# A nanobody against a bacterial GIY-YIG domain-containing protein

The nanobody covers a largely hydrophobic stretch of strand on a bacterial GIY-YIG domain-containing protein, together with neighbouring helices and a charged loop.

Target sequence: MYKVYILVSQKDGSLYTGVTEDLIERLKAHNSGSSKYSSSKRPFKIAWYCVFKDKLKALQFEKYLKQGSGFAFARKHLI

Starting nanobody: QVQLVESGGGLVQAGGSLRLSCAASGFTFSTHQMGWYRQAPGKQRELVAAIVPLDITDYADFVEGRFTISRGNAKNTVYLQMNSLSVEDTAVYYCATPILTRKTELIEYWGQGTQVTVSS

Structure prediction before any mutation:
Amino acid sequence: MYKVYILVSQKDGSLYTGVTEDLIERLKAHNSGSSKYSSSKRPFKIAWYCVFKDKLKALQFEKYLKQGSGFAFARKHLI
Amino acid sequence: QVQLVESGGGLVQAGGSLRLSCAASGFTFSTHQMGWYRQAPGKQRELVAAIVPLDITDYADFVEGRFTISRGNAKNTVYLQMNSLSVEDTAVYYCATPILTRKTELIEYWGQGTQVTVSS
Repeated sequence: MYKVYILVSQKDGSLYTGVTEDLIERLKAHNSGSSKYSSSKRPFKIAWYCVFKDKLKALQFEKYLKQGSGFAFARKHLI
Repeated sequence: QVQLVESGGGLVQAGGSLRLSCAASGFTFSTHQMGWYRQAPGKQRELVAAIVPLDITDYADFVEGRFTISRGNAKNTVYLQMNSLSVEDTAVYYCATPILTRKTELIEYWGQGTQVTVSS
């Protein structure tokens, strides 16, 4: 099962979108500073997520959420 | 308080059809994933179908095009249309939603289940 997720920085409110099979472990990695992106913006909270069985659908939805229209959709409707 | 109430189960002959409904309350329905799961006696609960925002759907391989998940956001209801049922589809069917709490806990909420029995 593949989780498509959106994190929100508690420091500046910025959003990070990703896909993982273990969301709790991935959140811990973002908050521990072991991720280069997240070190300056931690702590993060999970703002939204969904679960796919199909990996390709998960990756396609992640890609959509990272694009300008999908990012606007996520901010307006998901968070 | 999140509530999920399934209905529409029952006894049906093989080859028949049923439509399950799940009425949802206590959360923002249109922004959450909804899923149907099933549990046959002595087996683990397994995913049947899921629907996410923008009505993107995902199905277990065993569905083989026979089932369709959908939702009515105005009615806060998710549906499972089940066609071409076989004895192997006999199970308790549950709707579920993964919810984030205010403390960012990942909680799965489950309905009570509805029995589907397919006779040969």

All structures and binding effects here are model predictions, and experiments might show otherwise. Numbering is sequential along each chain, not by an antibody scheme. Each nanobody mutant is built on and compared with the reference, the best design so far.

## T31->G + I99->L

Predicted binding by this mutant surpasses that of the start, making it the reference. Binder position 31, in CDR1, keeps its backbone hydrogen bond to target W48, while position 99, in CDR3, still only grazes target Y49. Framework L47 loses target M1. These contacts do not explain the gain.

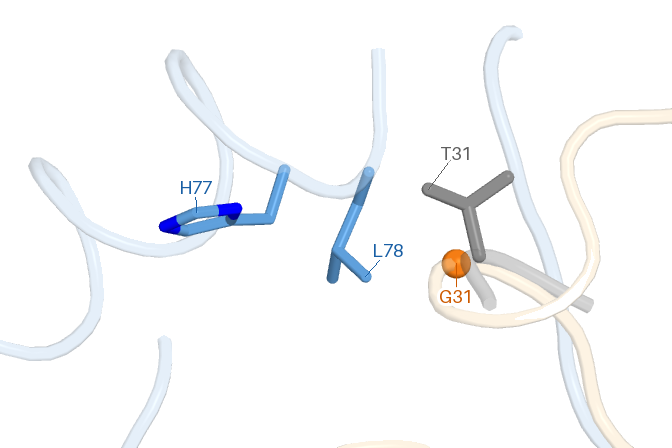
T31->G beside target H77 and L78, with the old side chain gray, the new one orange and target residues blue. In every panel, a dashed line is a polar contact in that particular model; the discussion ignores those that don't recur across predictions.

## D58->L

The modelled grip loosens sharply, and the reference stands. In CDR2, D58 lies against target F52 and K53 and hydrogen-bonds to the backbone of target K53 and D54. Leucine's side chain cannot form such bonds, which may be why the mutant has no reliable placement.

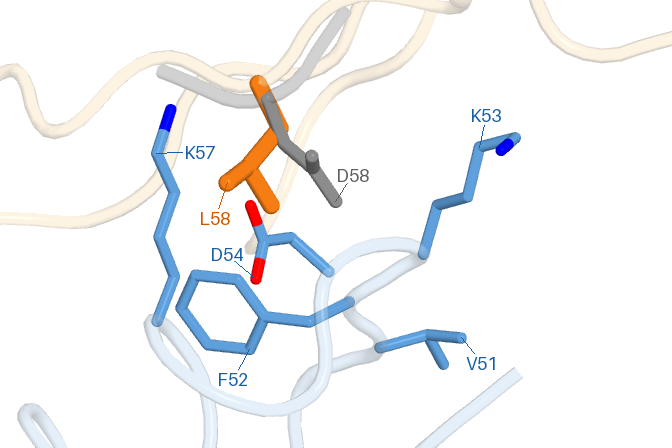
D58->L overlaid on the reference pose, with target V51, F52, K53, D54 and K57.

## L54->E

Given this substitution, the model expects greatly diminished binding, and it is dropped. Binder L54 rests against target Y64 and F73, whereas the mutant finds no convincing pose. Burying a charge against these aromatic rings is probably costly.

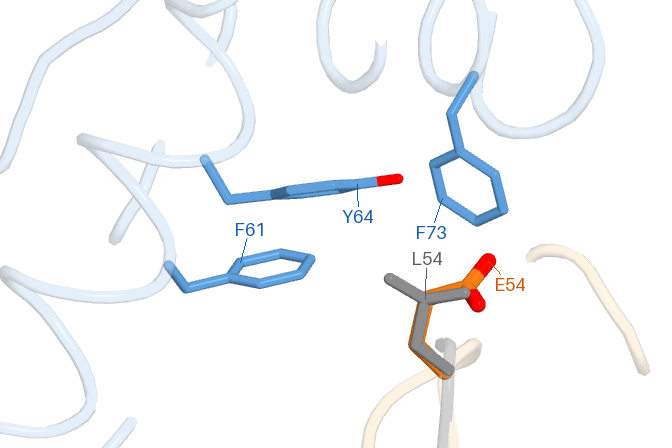
L54->E overlaid on the reference pose, with target F61, Y64 and F73.

## L100->T

This mutant is predicted to bind more tightly and becomes the reference. Threonine touches target I46, A47 and Y49, as leucine does. Nearby, binder K103 gains a backbone hydrogen bond with target I46, T104 moves from target K45 to L27, and L106 reaches target K3, while framework L47 leaves target K53. The benefit may come from CDR3 resettling.

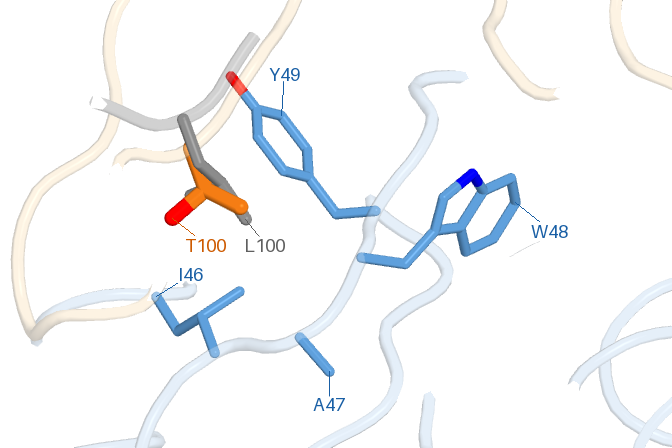
L100->T beside target I46, A47, W48 and Y49.

## E105->W

The mutant shows reduced computed binding and is set aside. Binder E105 only brushes target I24. Tryptophan settles against target I46, but binder T104 and L106 lose target L27 and K3, respectively, suggesting that its bulk displaces its neighbours.

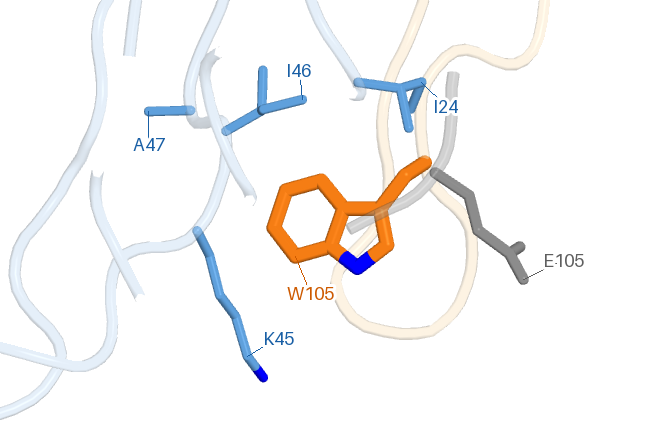
E105->W with target I24, K45, I46 and A47.

## D58->S

Predicted binding trails far behind that of the reference, which stays. No dependable pose emerges. Serine is polar, but probably too short to reproduce aspartate's hydrogen bonds to the backbone of target K53 and D54.

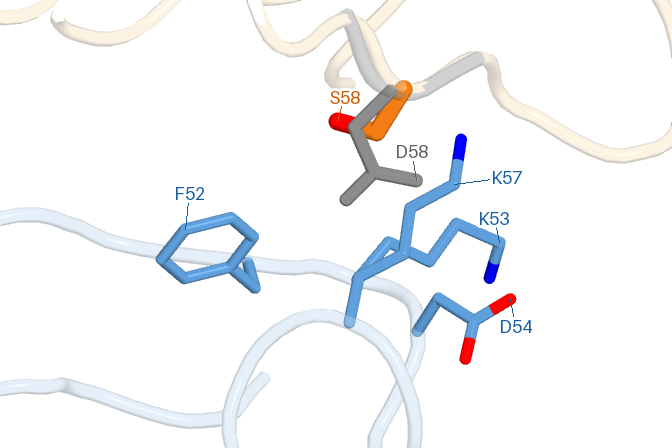
D58->S with target F52, K53, D54 and K57.

## T57->Y + Y59->Q

The computed grip weakens greatly, so neither substitution is kept. In the reference, binder T57 makes a backbone hydrogen bond to target K57, and Y59 skims target K53. The mutant cannot be placed reliably, and these sparse contacts do not reveal which change is responsible.

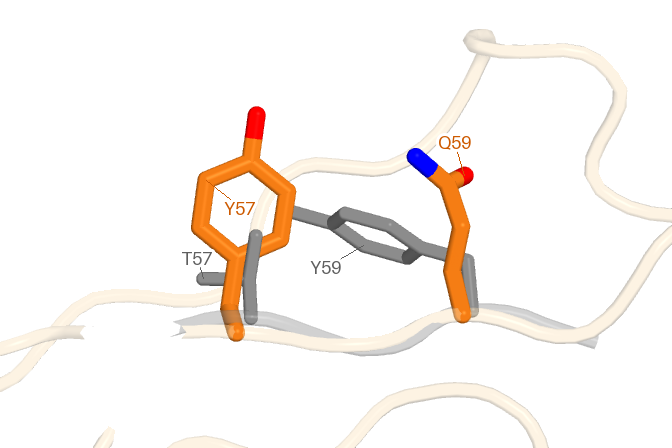
T57->Y + Y59->Q, with no target residue near enough to draw.

## H32->F

With phenylalanine here, the model expects diminished binding, and histidine stays. Binder H32 hardly reaches target W48, whereas phenylalanine lies against it. The added contact leaves the decline unexplained.

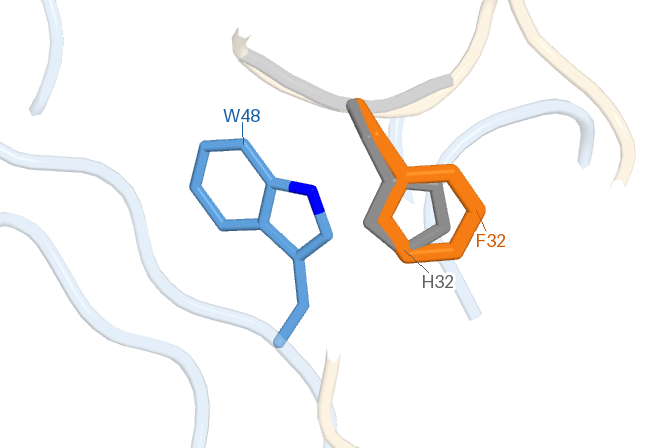
H32->F beside target W48.

## G31->S + R102->D

This mutant is predicted to bind far more loosely and is discarded. It has no trustworthy pose. In the reference, G31 bonds through its backbone to target W48, and R102 lightly touches target K45, I46, A47 and I79. Either lost glycine flexibility or the charge reversal could contribute.

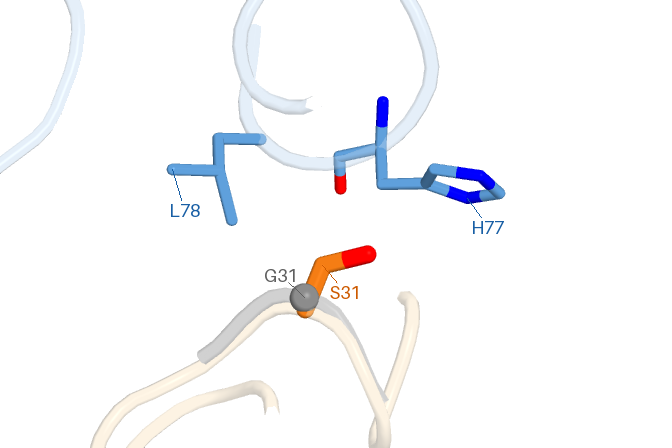
G31->S overlaid on the reference pose, with target H77 and L78.

## V52->H + K103->L

The pair shows much reduced modelled binding and is dropped. Binder V52 contacts target C50 and F52; histidine keeps only F52, and neighbouring P53 loses target W48. At binder position 103, glancing contacts replace the backbone hydrogen bond with target I46. A new salt bridge from binder D58 to target K57 apparently cannot compensate.

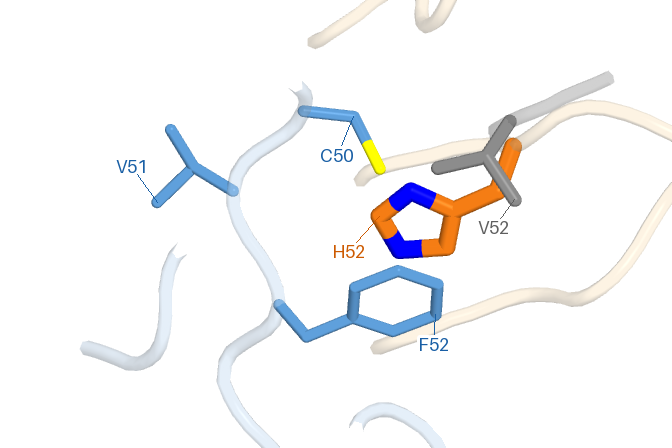
V52->H with target C50, V51 and F52.

## L54->I + D58->S

Expected binding falls far short of the reference, which is retained. Without a credible pose, it is unclear whether isoleucine preserves leucine's contacts with target Y64 and F73. D58->S is already very damaging alone, so the result says little about isoleucine.

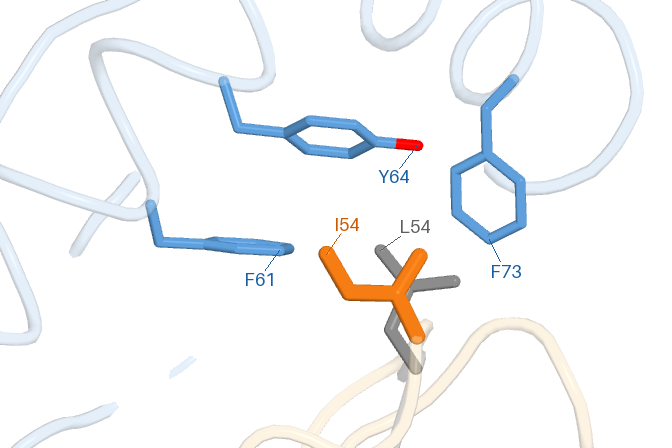
L54->I with target F61, Y64 and F73.

## Y59->D

The predicted grip loosens, and tyrosine stays. Both residues make only marginal contact with target K53, so the interface offers no clear cause. Another negative charge beside binder D58 and D61 may be unfavorable.

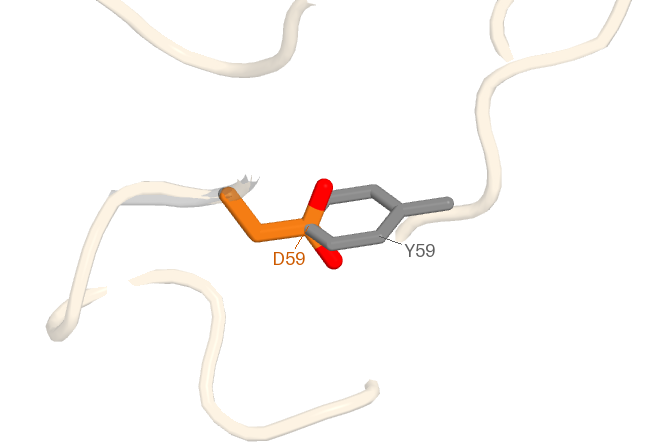
Y59->D, with no target residue close enough to show.

## T104->W + L106->P

Given this pair, the model expects improved binding, and both enter the reference. Binder position 104 trades target L27 for V8, Q10, K45 and I46. At position 106, proline keeps target L23, I24 and Y49 and exchanges K3 for I46. Binder K103 loses its backbone bond with target I46. Broader packing by tryptophan or loop stiffening by proline may outweigh that loss, but their effects cannot be separated.

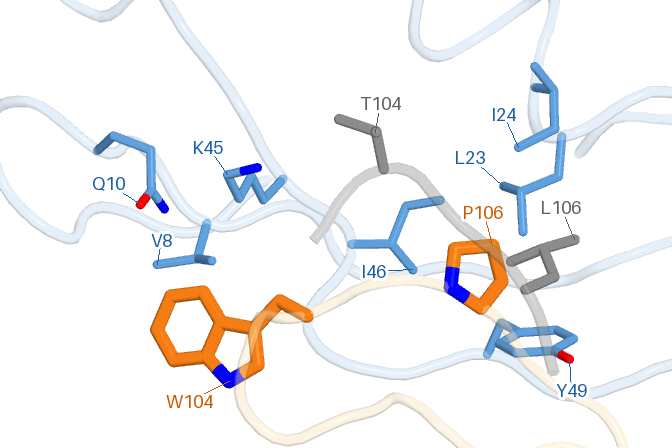
T104->W + L106->P with target V8, Q10, L23, I24, K45, I46 and Y49.

## Q33->T + I56->L

This mutant is computed to bind much more loosely and is not kept. Its placement is uncertain. In the reference, Q33 lies along target C50 and V51 and hydrogen-bonds to the V51 backbone, while I56 meets target F61. Threonine may be too short for that bond, though leucine's different branching could also matter.

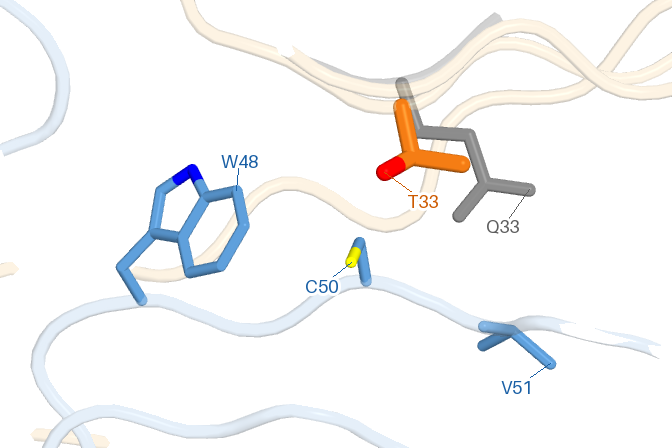
Q33->T overlaid on the reference pose, with target W48, C50 and V51.

## G31->M + T100->Y

The mutant shows greatly reduced predicted binding, leaving the reference unchanged. Methionine keeps the backbone bond to target W48 and adds contacts with H77 and L78. Binder T100, which now touches target I46 and Y49 and bonds to the A47 backbone, gives way to a tyrosine that scarcely engages them. Binder L99 gains a backbone bond to target Y49, and W104 loses target V8. The tyrosine may fit poorly, but methionine could share the blame.

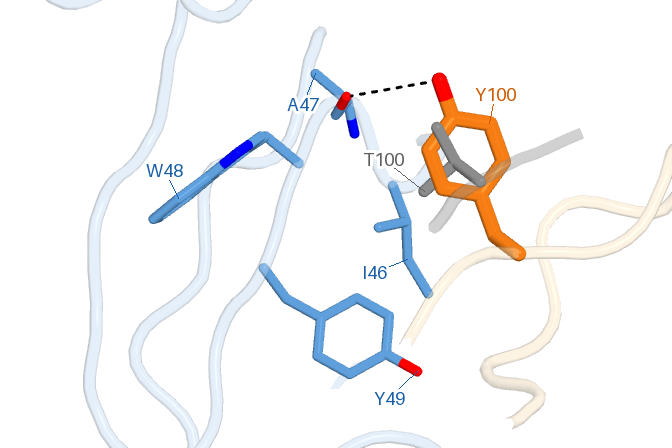
T100->Y with target I46, A47, W48 and Y49.

## T100->L

Predicted binding exceeds that of the reference, and the restored leucine is carried forward. It replaces threonine's hydrogen bond to target A47 with packing across I46, A47 and Y49. Binder L99 gains a backbone bond to target Y49 and framework L47 meets target K53, although W104 loses target V8. The earlier preference for threonine is reversed, plausibly because binder W104 and P106 have reshaped the loop.

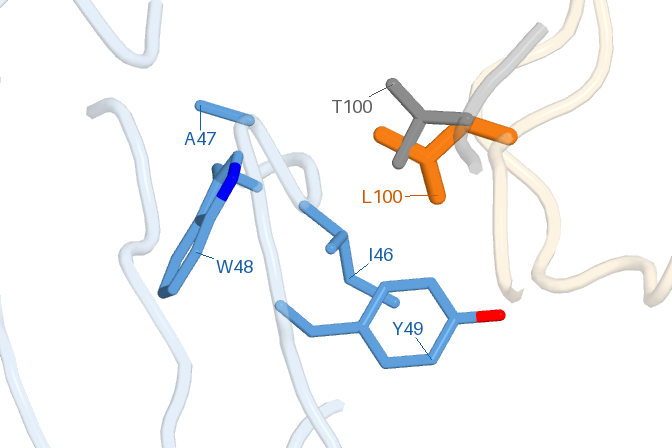
T100->L with target I46, A47, W48 and Y49.

## P53->G + P98->T

The modelled grip slackens severely, and both prolines stay. Binder P53 nestles among target W48, F73 and L78, and P98 rests on target Y49. The mutant yields no reliable pose, perhaps because two loops lose packing and rigidity together.

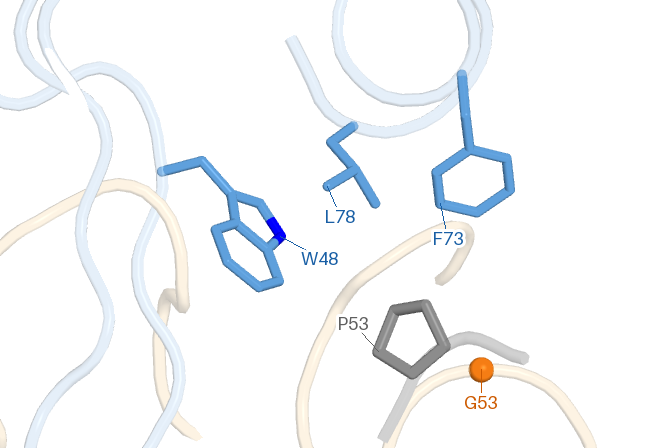
P53->G overlaid on the reference pose, with target W48, F73 and L78.

## P53->L

With leucine here, the model expects far weaker binding, and the reference holds. Leucine keeps target F73 but exchanges W48 and L78 for F61, which binder V52 also reaches. Binder L54 loses target Y64 and F73, and D61 loses its salt bridge to target K53. Hydrophobicity alone apparently cannot replace proline's shape.

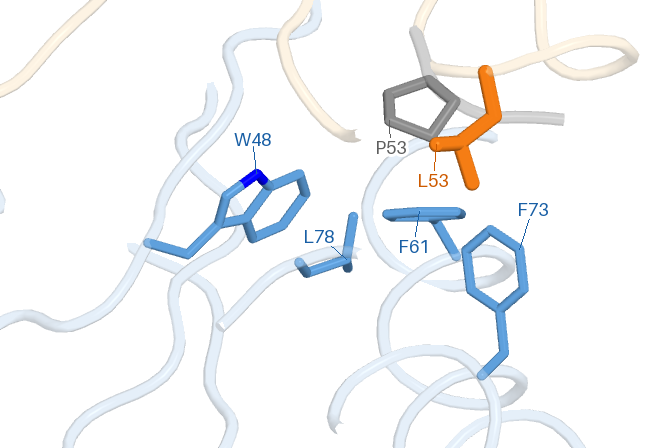
P53->L with target W48, F61, F73 and L78.

## T31->G + I99->L + T104->W + L106->P

The best design overall carries these four substitutions. Its interface is modelled with confidence, and its predicted binding is far better than that of the start.

Final nanobody: QVQLVESGGGLVQAGGSLRLSCAASGFTFSGHQMGWYRQAPGKQRELVAAIVPLDITDYADFVEGRFTISRGNAKNTVYLQMNSLSVEDTAVYYCATPLLTRKWEPIEYWGQGTQVTVSS

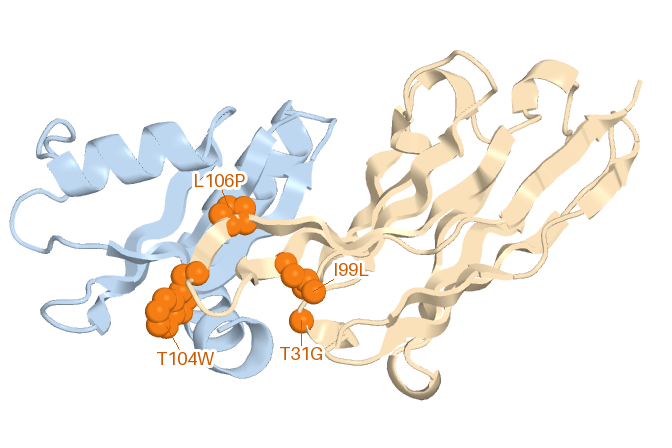
The final complex, with the target pale blue, the binder pale orange and side chains differing from the start as orange spheres.

## What the target wants

The predictions favor compact hydrophobic side chains in CDR2, namely V52, P53, L54 and I56, against the target's aromatic surface. Beside them belong polar groups that reach the target backbone: binder Q33 to target V51, and binder D58 to target K53 and D54, despite the nearby like charge. Single substitutions support binder P53, L54 and D58 most directly.

In CDR3, they favor nonpolar cover of the target strand by P98, L100 and the W104 and P106 pair, with L99 and I107 making backbone bonds to target Y49. In the final model, W104 rests only on target K45, and P106 on target I24, I46 and Y49. Whether leucine or threonine suits binder position 100 appears to depend on the surrounding loop.

They disfavor replacing binder P53 or D58, placing negative charge at positions 54 or 59, and adding aromatic bulk at 32 or 105, where a new contact comes with weaker predicted binding.